Mutating a nanobody against a phage tail assembly chaperone

The target is phage tail assembly chaperone protein E (or 41 or 14) from Thermoactinomycetaceae: MANKQRGYVEVTLDRRRRLKFDLNALSELEGALGKPVTQLNDSTVGMQELRAMVWAGLLHEDPGLTLRDTGEIIELERIEAITEKVTEALLAAFPQGEGKNGKGGPTGTGRKPSASPSGRSA

The starting nanobody, numbered sequentially along its chain: EVQLVESGGGLVQAGGSLRLFCAASGFAVRDSVIAWLRQAPGKRREWVALINRYGLKLYADSVKDRFTISRDNAKNTVSLQMNSLKPEDTAIYFCARYLSEGRYLWGQGTQVTVSS

All structures and effects here come from comparing computed predictions, and none is measured.

1. Would swapping the starting binder for the L56F/Y59A mutant improve predicted binding? In CDR2, L56 packs against target V45, M53 and T83, while Y59 touches target T44 and shares a backbone hydrogen bond with V45. Yes, an improvement, and this mutant becomes the parent. F56 adds target T87, and A59 keeps the backbone bond. The larger ring may fill the site better, though neither mutation is tested alone.

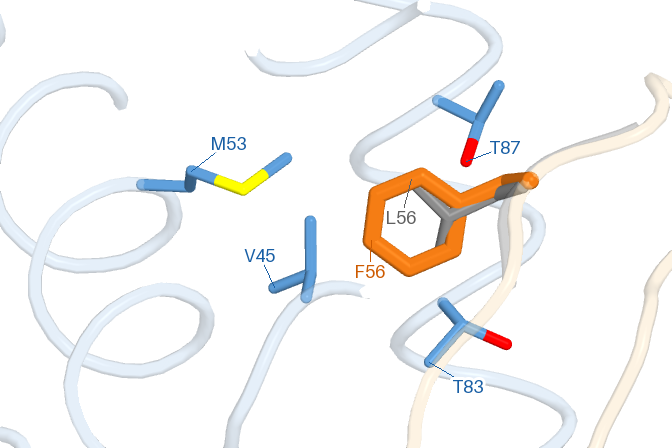
L56F by target V45, M53, T83 and T87, with the old side chain (gray) overlaid on the new (orange) and target residues in blue. Dashes in these pictures mark polar contacts in a single prediction; a bond that most other predictions lack is treated as absent in the text.

2. What happens to binding with Y54F, L58R and Y104F? Y54 lies against target E84, T87, E88 and L91, L58 against target V45, G46, M47, L50 and I79, and Y104 in CDR3 hydrogen-bonds to target E80. Binding probably deteriorates sharply. No reliable complex emerges. Putting a charge into a greasy patch is one plausible cause, and losing two hydroxyls is another.

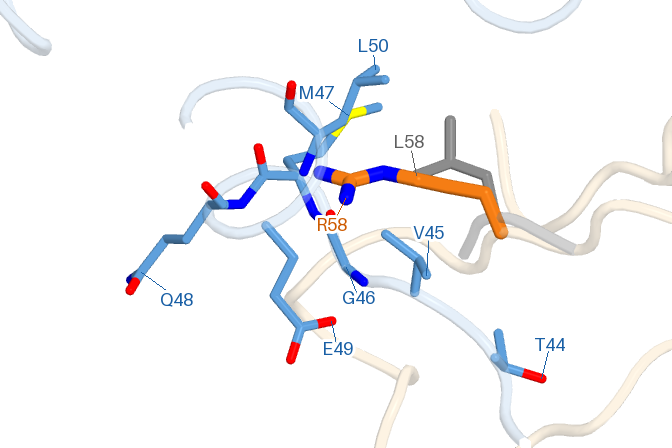
L58R, overlaid on the parent's pose, beside target T44 through L50.

3. Do N52L, Y54F and L58Y weaken predicted binding? N52 hydrogen-bonds to target T87 and the T83 backbone, Y54 rests on that same helix, and L58 fills the patch by target V45. Yes, severely. The mutant cannot be placed with confidence. Leucine cannot make N52's side-chain bonds, which may matter, but the three effects are inseparable.

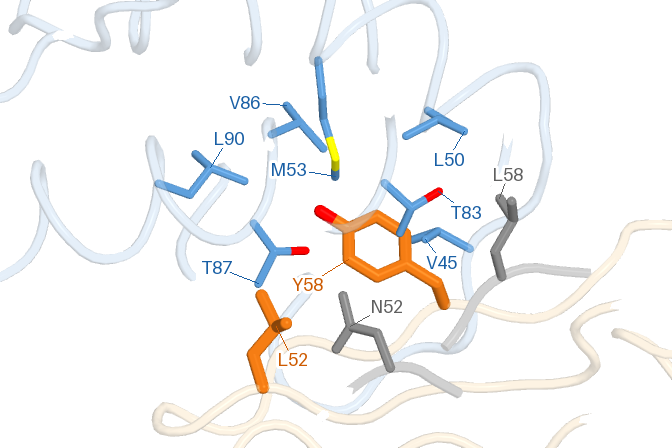
L58Y and N52L among target V45, L50, M53, T83 and T87.

4. Is any binding benefit expected from G55E, Y98N and Y104L? G55 has no lasting contact, while Y98 and Y104 both meet target E80. None, and the predicted cost is large. N98 still touches E80, but L104 only grazes it, and binder R53 and Y54 lose contacts with target E84. The missing hydrogen bond to E80 may contribute.

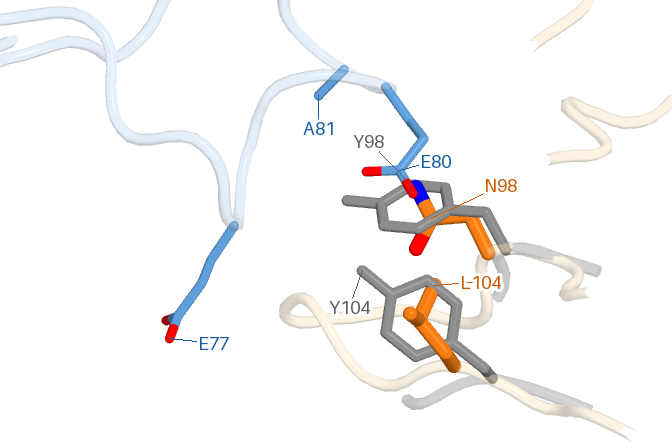
Y98N and Y104L near target E77, E80 and A81.

5. If only gains in predicted binding count, does V33I/G55L/K57R qualify? V33 in CDR1 touches target E80 and E84, G55 is free, and K57 touches target T44 and bonds to the V45 backbone. It doesn't; predicted binding is flat. The pose shifts, but I33 and R57 keep the old contacts and L55 finds none, which may explain the tie.

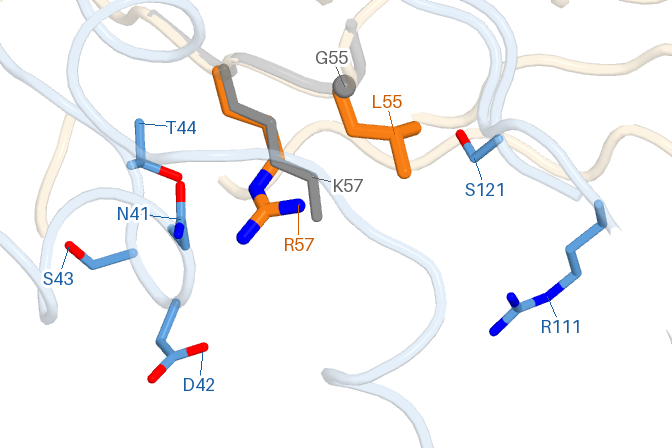
K57R and G55L near target N41 through T44, R111 and S121.

6. Would replacing the parent with Y54D/A59K/E101G improve modelled binding? Y54 sits by target E84 and E88, A59 bonds to the target V45 backbone, and E101 in CDR3 forms a salt bridge with target R78. No, a major setback, with no dependable pose. Aspartate may be repelled by the glutamates, and glycine cannot form the salt bridge.

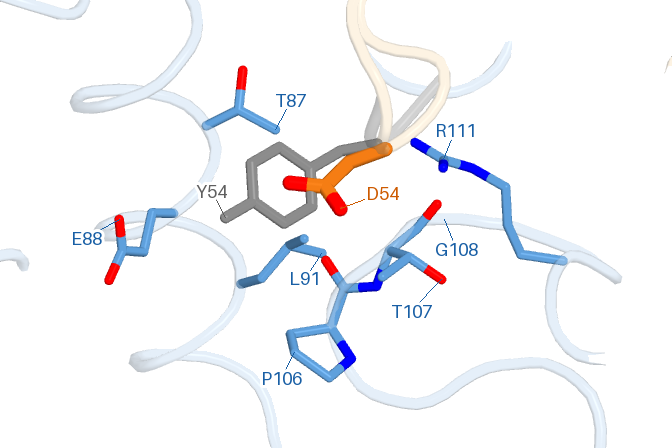
Y54D, overlaid on the parent's pose, near target T87, E88 and L91.

7. How does binding respond to L50V and Y104I? Binder L50 packs against target I79, E80 and T83, and Y104 bonds to target E80. It probably falls steeply. V50 just brushes T83, I104 loses contact, and the salt bridge from binder E101 to target R78 disappears. Both replacements seem too short to reach their partners.

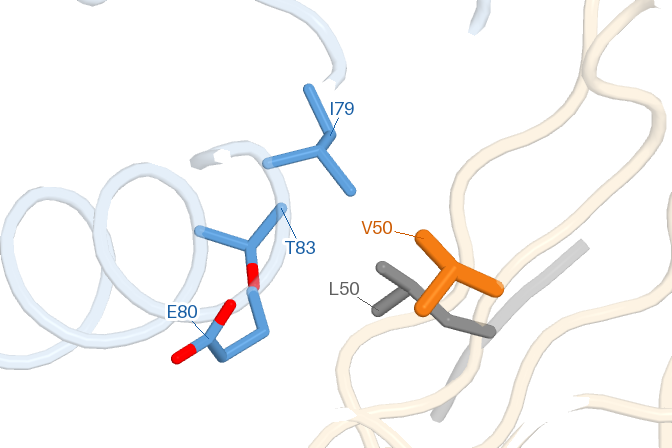
L50V facing target I79, E80 and T83.

8. Do R53K, K57I and G102N weaken binding in the model? R53 holds target E84 by a salt bridge and a backbone hydrogen bond, K57 lies along target T44 and V45, and G102 makes no steady contact. Yes, they do. I57 keeps its contacts and N102 adds none. K53 retains the salt bridge, but the pose shifts and both its backbone bond and binder N52's bond to target T83 vanish, suggesting a looser hold on the helix.

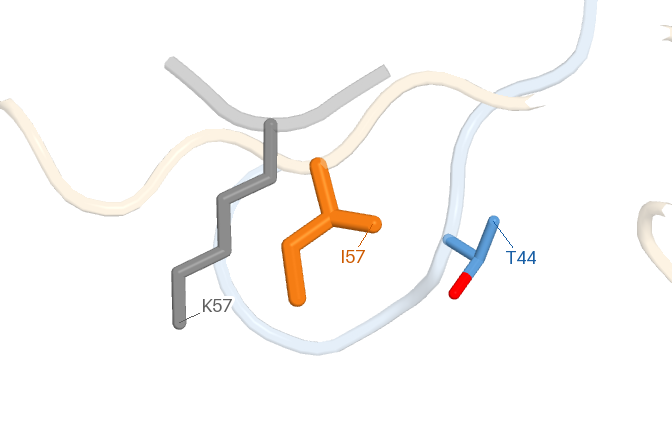
K57I beside target T44.

9. Is there a predicted benefit from V33Y and A59Y? V33 meets target E80 and E84, and A59 bonds to the target V45 backbone. No, together they are a serious liability. Y33 bonds to the E80 backbone and the restored Y59 touches target T44, but binder N52 and R53 lose hydrogen bonds to target T83 and E84. The bulk at 33 may push the helix away.

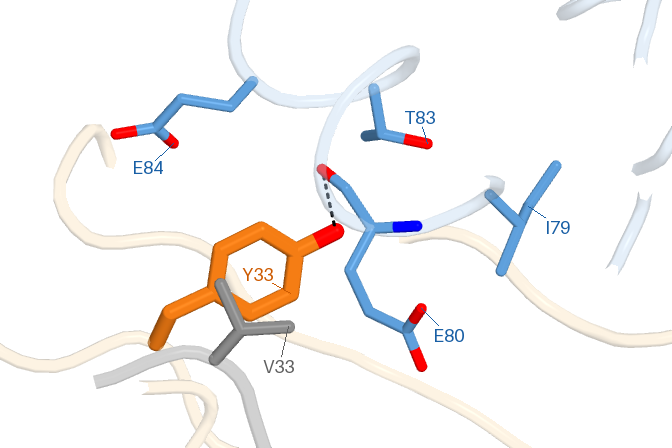
V33Y against target I79, E80, T83 and E84.

10. Does R53K/K57I/Y104F earn a place by raising predicted binding? R53 pairs with target E84, K57 follows target T44 and V45, and Y104 bonds to target E80. It doesn't; predicted binding drops a long way. I57 keeps its contacts, K53 hardly reaches E84, and F104 touches E80 without bonding. The drop exceeds mutant 8's, hinting that the hydroxyl at 104 matters.

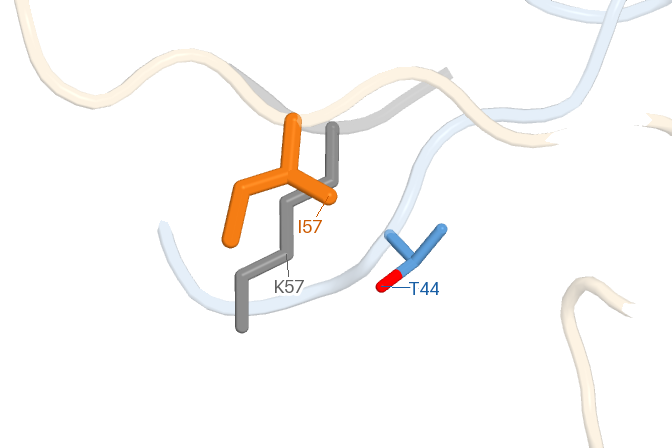
K57I next to target T44.

11. Would trading the parent for L50I/Y54W/Y98P improve predicted binding? Binder L50 touches target I79, E80 and T83, Y54 spans target E84 to L91, and Y98 touches target E80. No, a large setback. P98 still meets E80, but I50 loses T83, W54 loses target E88, and binder N52 and R53 each lose a hydrogen bond. The new shapes probably fit the helix less well.

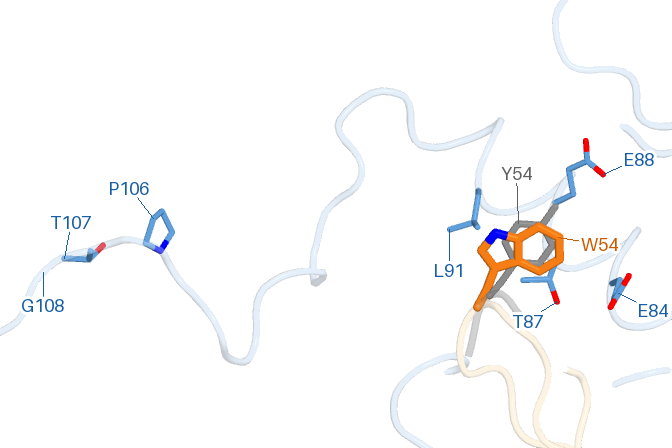
Y54W near target E84, T87, E88 and L91.

12. What happens when the binder carries L50F and F56L? Its L50 touches target I79, E80 and T83, and F56 touches target V45, M53, T83 and T87. Binding probably deteriorates. F50 keeps its partners, but L56 retains only V45 and M53, and binder N52 loses its bond to T83. Crowding at 50 or the smaller side chain at 56 could be responsible.

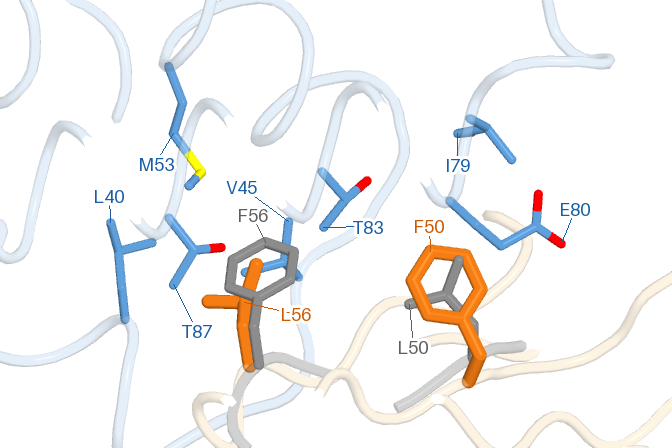
F56L and L50F among target V45, M53, I79, E80, T83 and T87.

13. Do D31T and L58S weaken predicted binding? D31 in CDR1 has no steady partner, whereas L58 nestles among target V45, G46, M47, L50 and I79. Yes, greatly. T31 stays out of contact, S58 manages only a hydrogen bond to the V45 backbone, and the pose shifts. Serine likely leaves the hydrophobic patch unfilled.

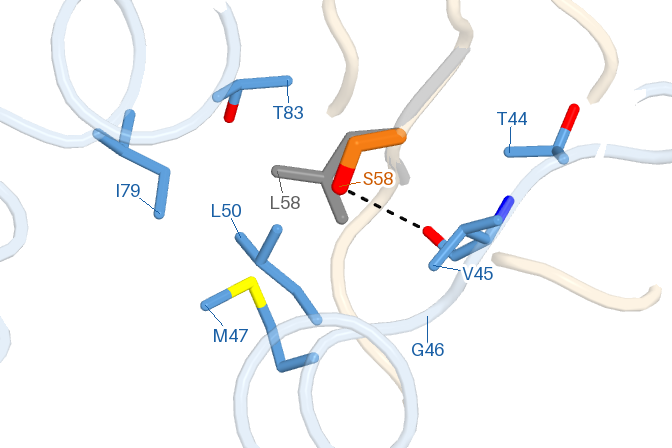
L58S near target V45, G46, M47, L50 and I79.

14. Is any benefit expected from Y54H and L58Y? Y54 covers target E84, T87, E88 and L91, and L58 occupies the patch by target V45. Yes, a predicted benefit, making this the new parent. H54 keeps all but E84. Y58 packs against target V45, L50 and T83 and hydrogen-bonds to T87, while binder F56 moves over to target L40 and N41. Tyrosine seems to supply both bulk and a polar tip, so mutant 3 may have suffered from its other mutations.

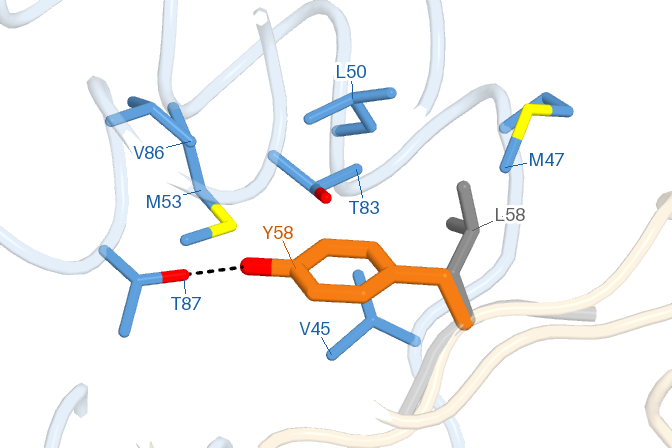
L58Y among target V45, L50, M53, T83 and T87.

15. With room only for predicted improvements, does A28T/S32N/G55N make the cut? None of the three original residues holds a steady contact with the target. It doesn't; predicted binding is level. The replacements make no lasting contacts either, which probably explains the lack of effect.

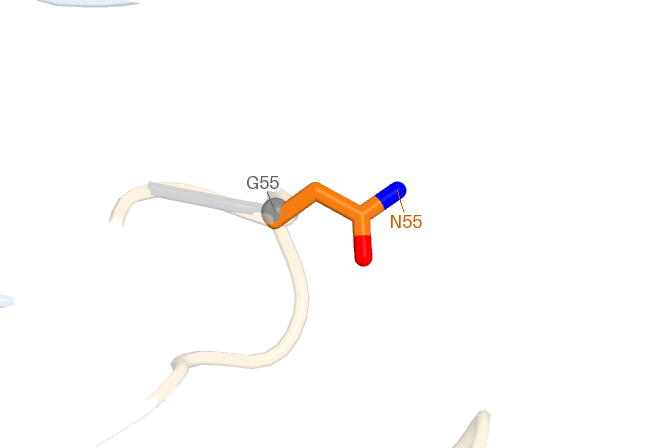
G55N, with no target residue close enough to draw.

16. Would exchanging the parent for V33I/G55N/Y104H improve modelled binding? V33 touches target E80 and E84, G55 is unengaged, and Y104 bonds to target E80. Yes, an improvement, and it becomes the parent. I33 keeps both partners and H104 preserves the bond. New hydrogen bonds join N55 to target S121 and binder H54 to target E84. These may explain the gain, though V33I and G55N each appeared earlier in mutants that merely tied.

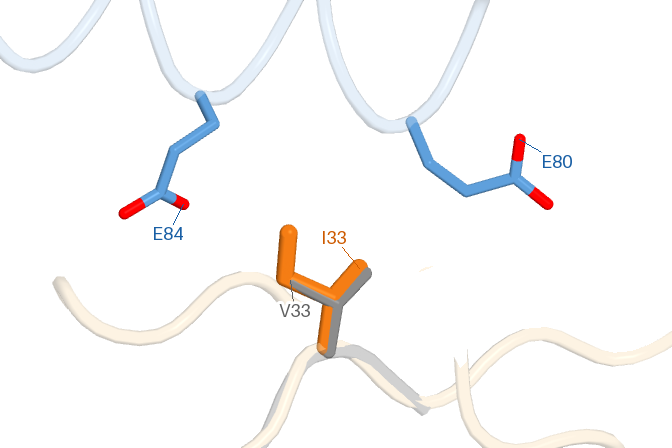
V33I against target E80 and E84.

17. What becomes of binding with F56T, A59S and H104D? F56 packs against target L40, N41, T87 and L91, A59 bonds to the target V45 backbone, and H104 bonds to target E80. It probably deteriorates badly, and no trustworthy complex forms. Threonine offers less hydrophobic surface, and aspartate may repel E80.

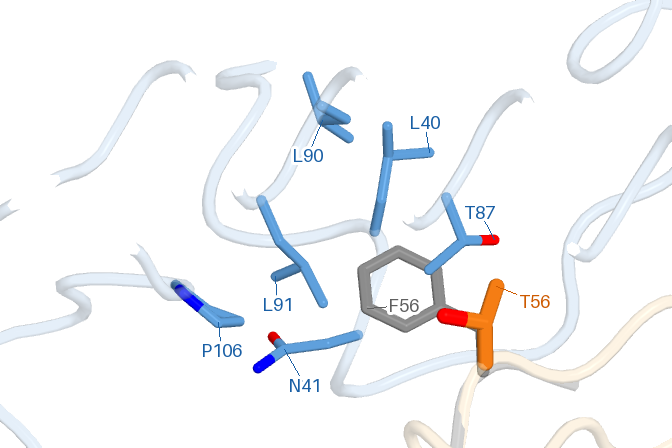
F56T, overlaid on the parent's pose, near target L40, N41, T87 and L91.

18. Do L50D, N55L and A59S weaken predicted binding? Binder L50 sits against target I79, E80 and T83, N55 bonds to target S121, and A59 to the target V45 backbone. Yes, drastically, leaving the pose uncertain. An acid tucked beside I79 and E80 is the likeliest cause, though it is not tested alone.

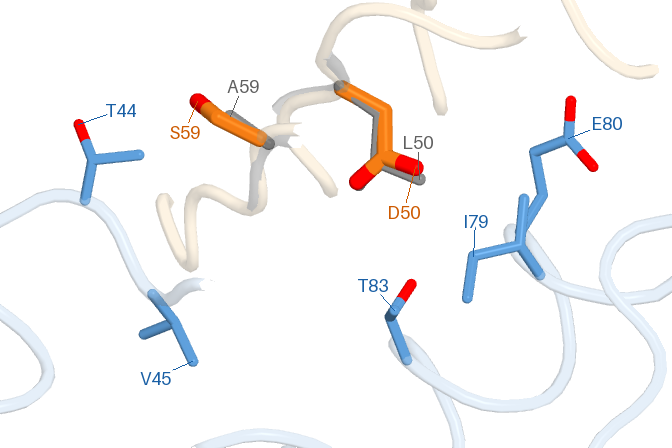
L50D and A59S, overlaid on the parent's pose, near target T44, V45, I79, E80 and T83.

19. Does the model show any benefit from N52K and A59G? N52 hydrogen-bonds to target T87, and A59 to the target V45 backbone. None; the predicted loss is large, with no convincing placement. Lysine may be too long for this site, and glycine may loosen the backbone pairing.

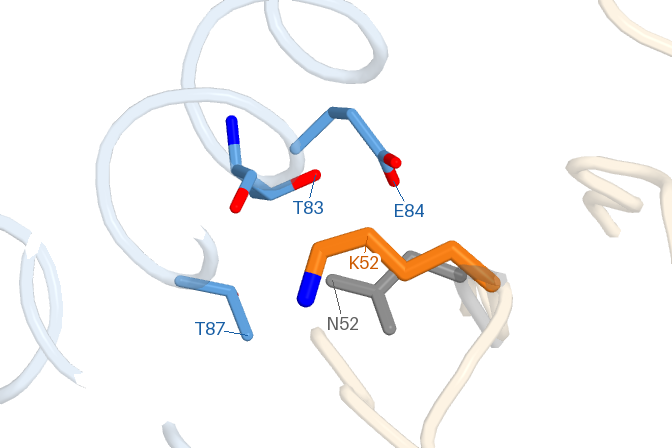
N52K, overlaid on the parent's pose, facing target T83, E84 and T87.

The best design is mutant 16, which carries V33I, Y54H, G55N, L56F, L58Y, Y59A and Y104H. Its interface is modelled confidently, and it is predicted to bind far better than the start.

Its sequence: EVQLVESGGGLVQAGGSLRLFCAASGFAVRDSIIAWLRQAPGKRREWVALINRHNFKYAADSVKDRFTISRDNAKNTVSLQMNSLKPEDTAIYFCARYLSEGRHLWGQGTQVTVSS

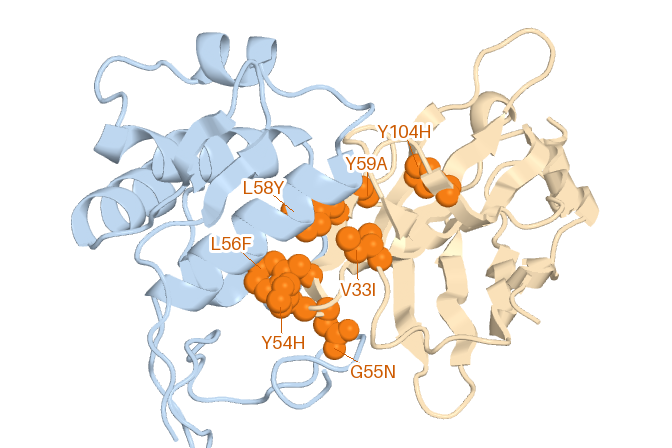
The final complex, with the target in pale blue, the binder in pale orange and mutated side chains as orange spheres.

The predictions favor a binder whose CDR2 joins the target's V45 loop to its I79–L91 helix. Hydrophobic packing comes from binder W47, L50 and I33 around target M47, I79 and E80, and from rings at 56 and 58, with Y58 also bonding to target T87. Positions 57 and 59 pair with target V45 through their backbones, so alanine suffices at 59.

The favored polar partners are binder N52 for target T87, R53 and H54 for target E84, and a hydrogen-bonding ring at 104 for target E80. Binder E101 and K64 pair with target R78 and E49.

The predictions disfavor acids facing the helix's glutamates, small or charged residues at 58, tyrosine at 33, replacements for binder L50, N52 or R53, and nonpolar residues at 104. These cautions are inferences, since every mutant combines several mutations.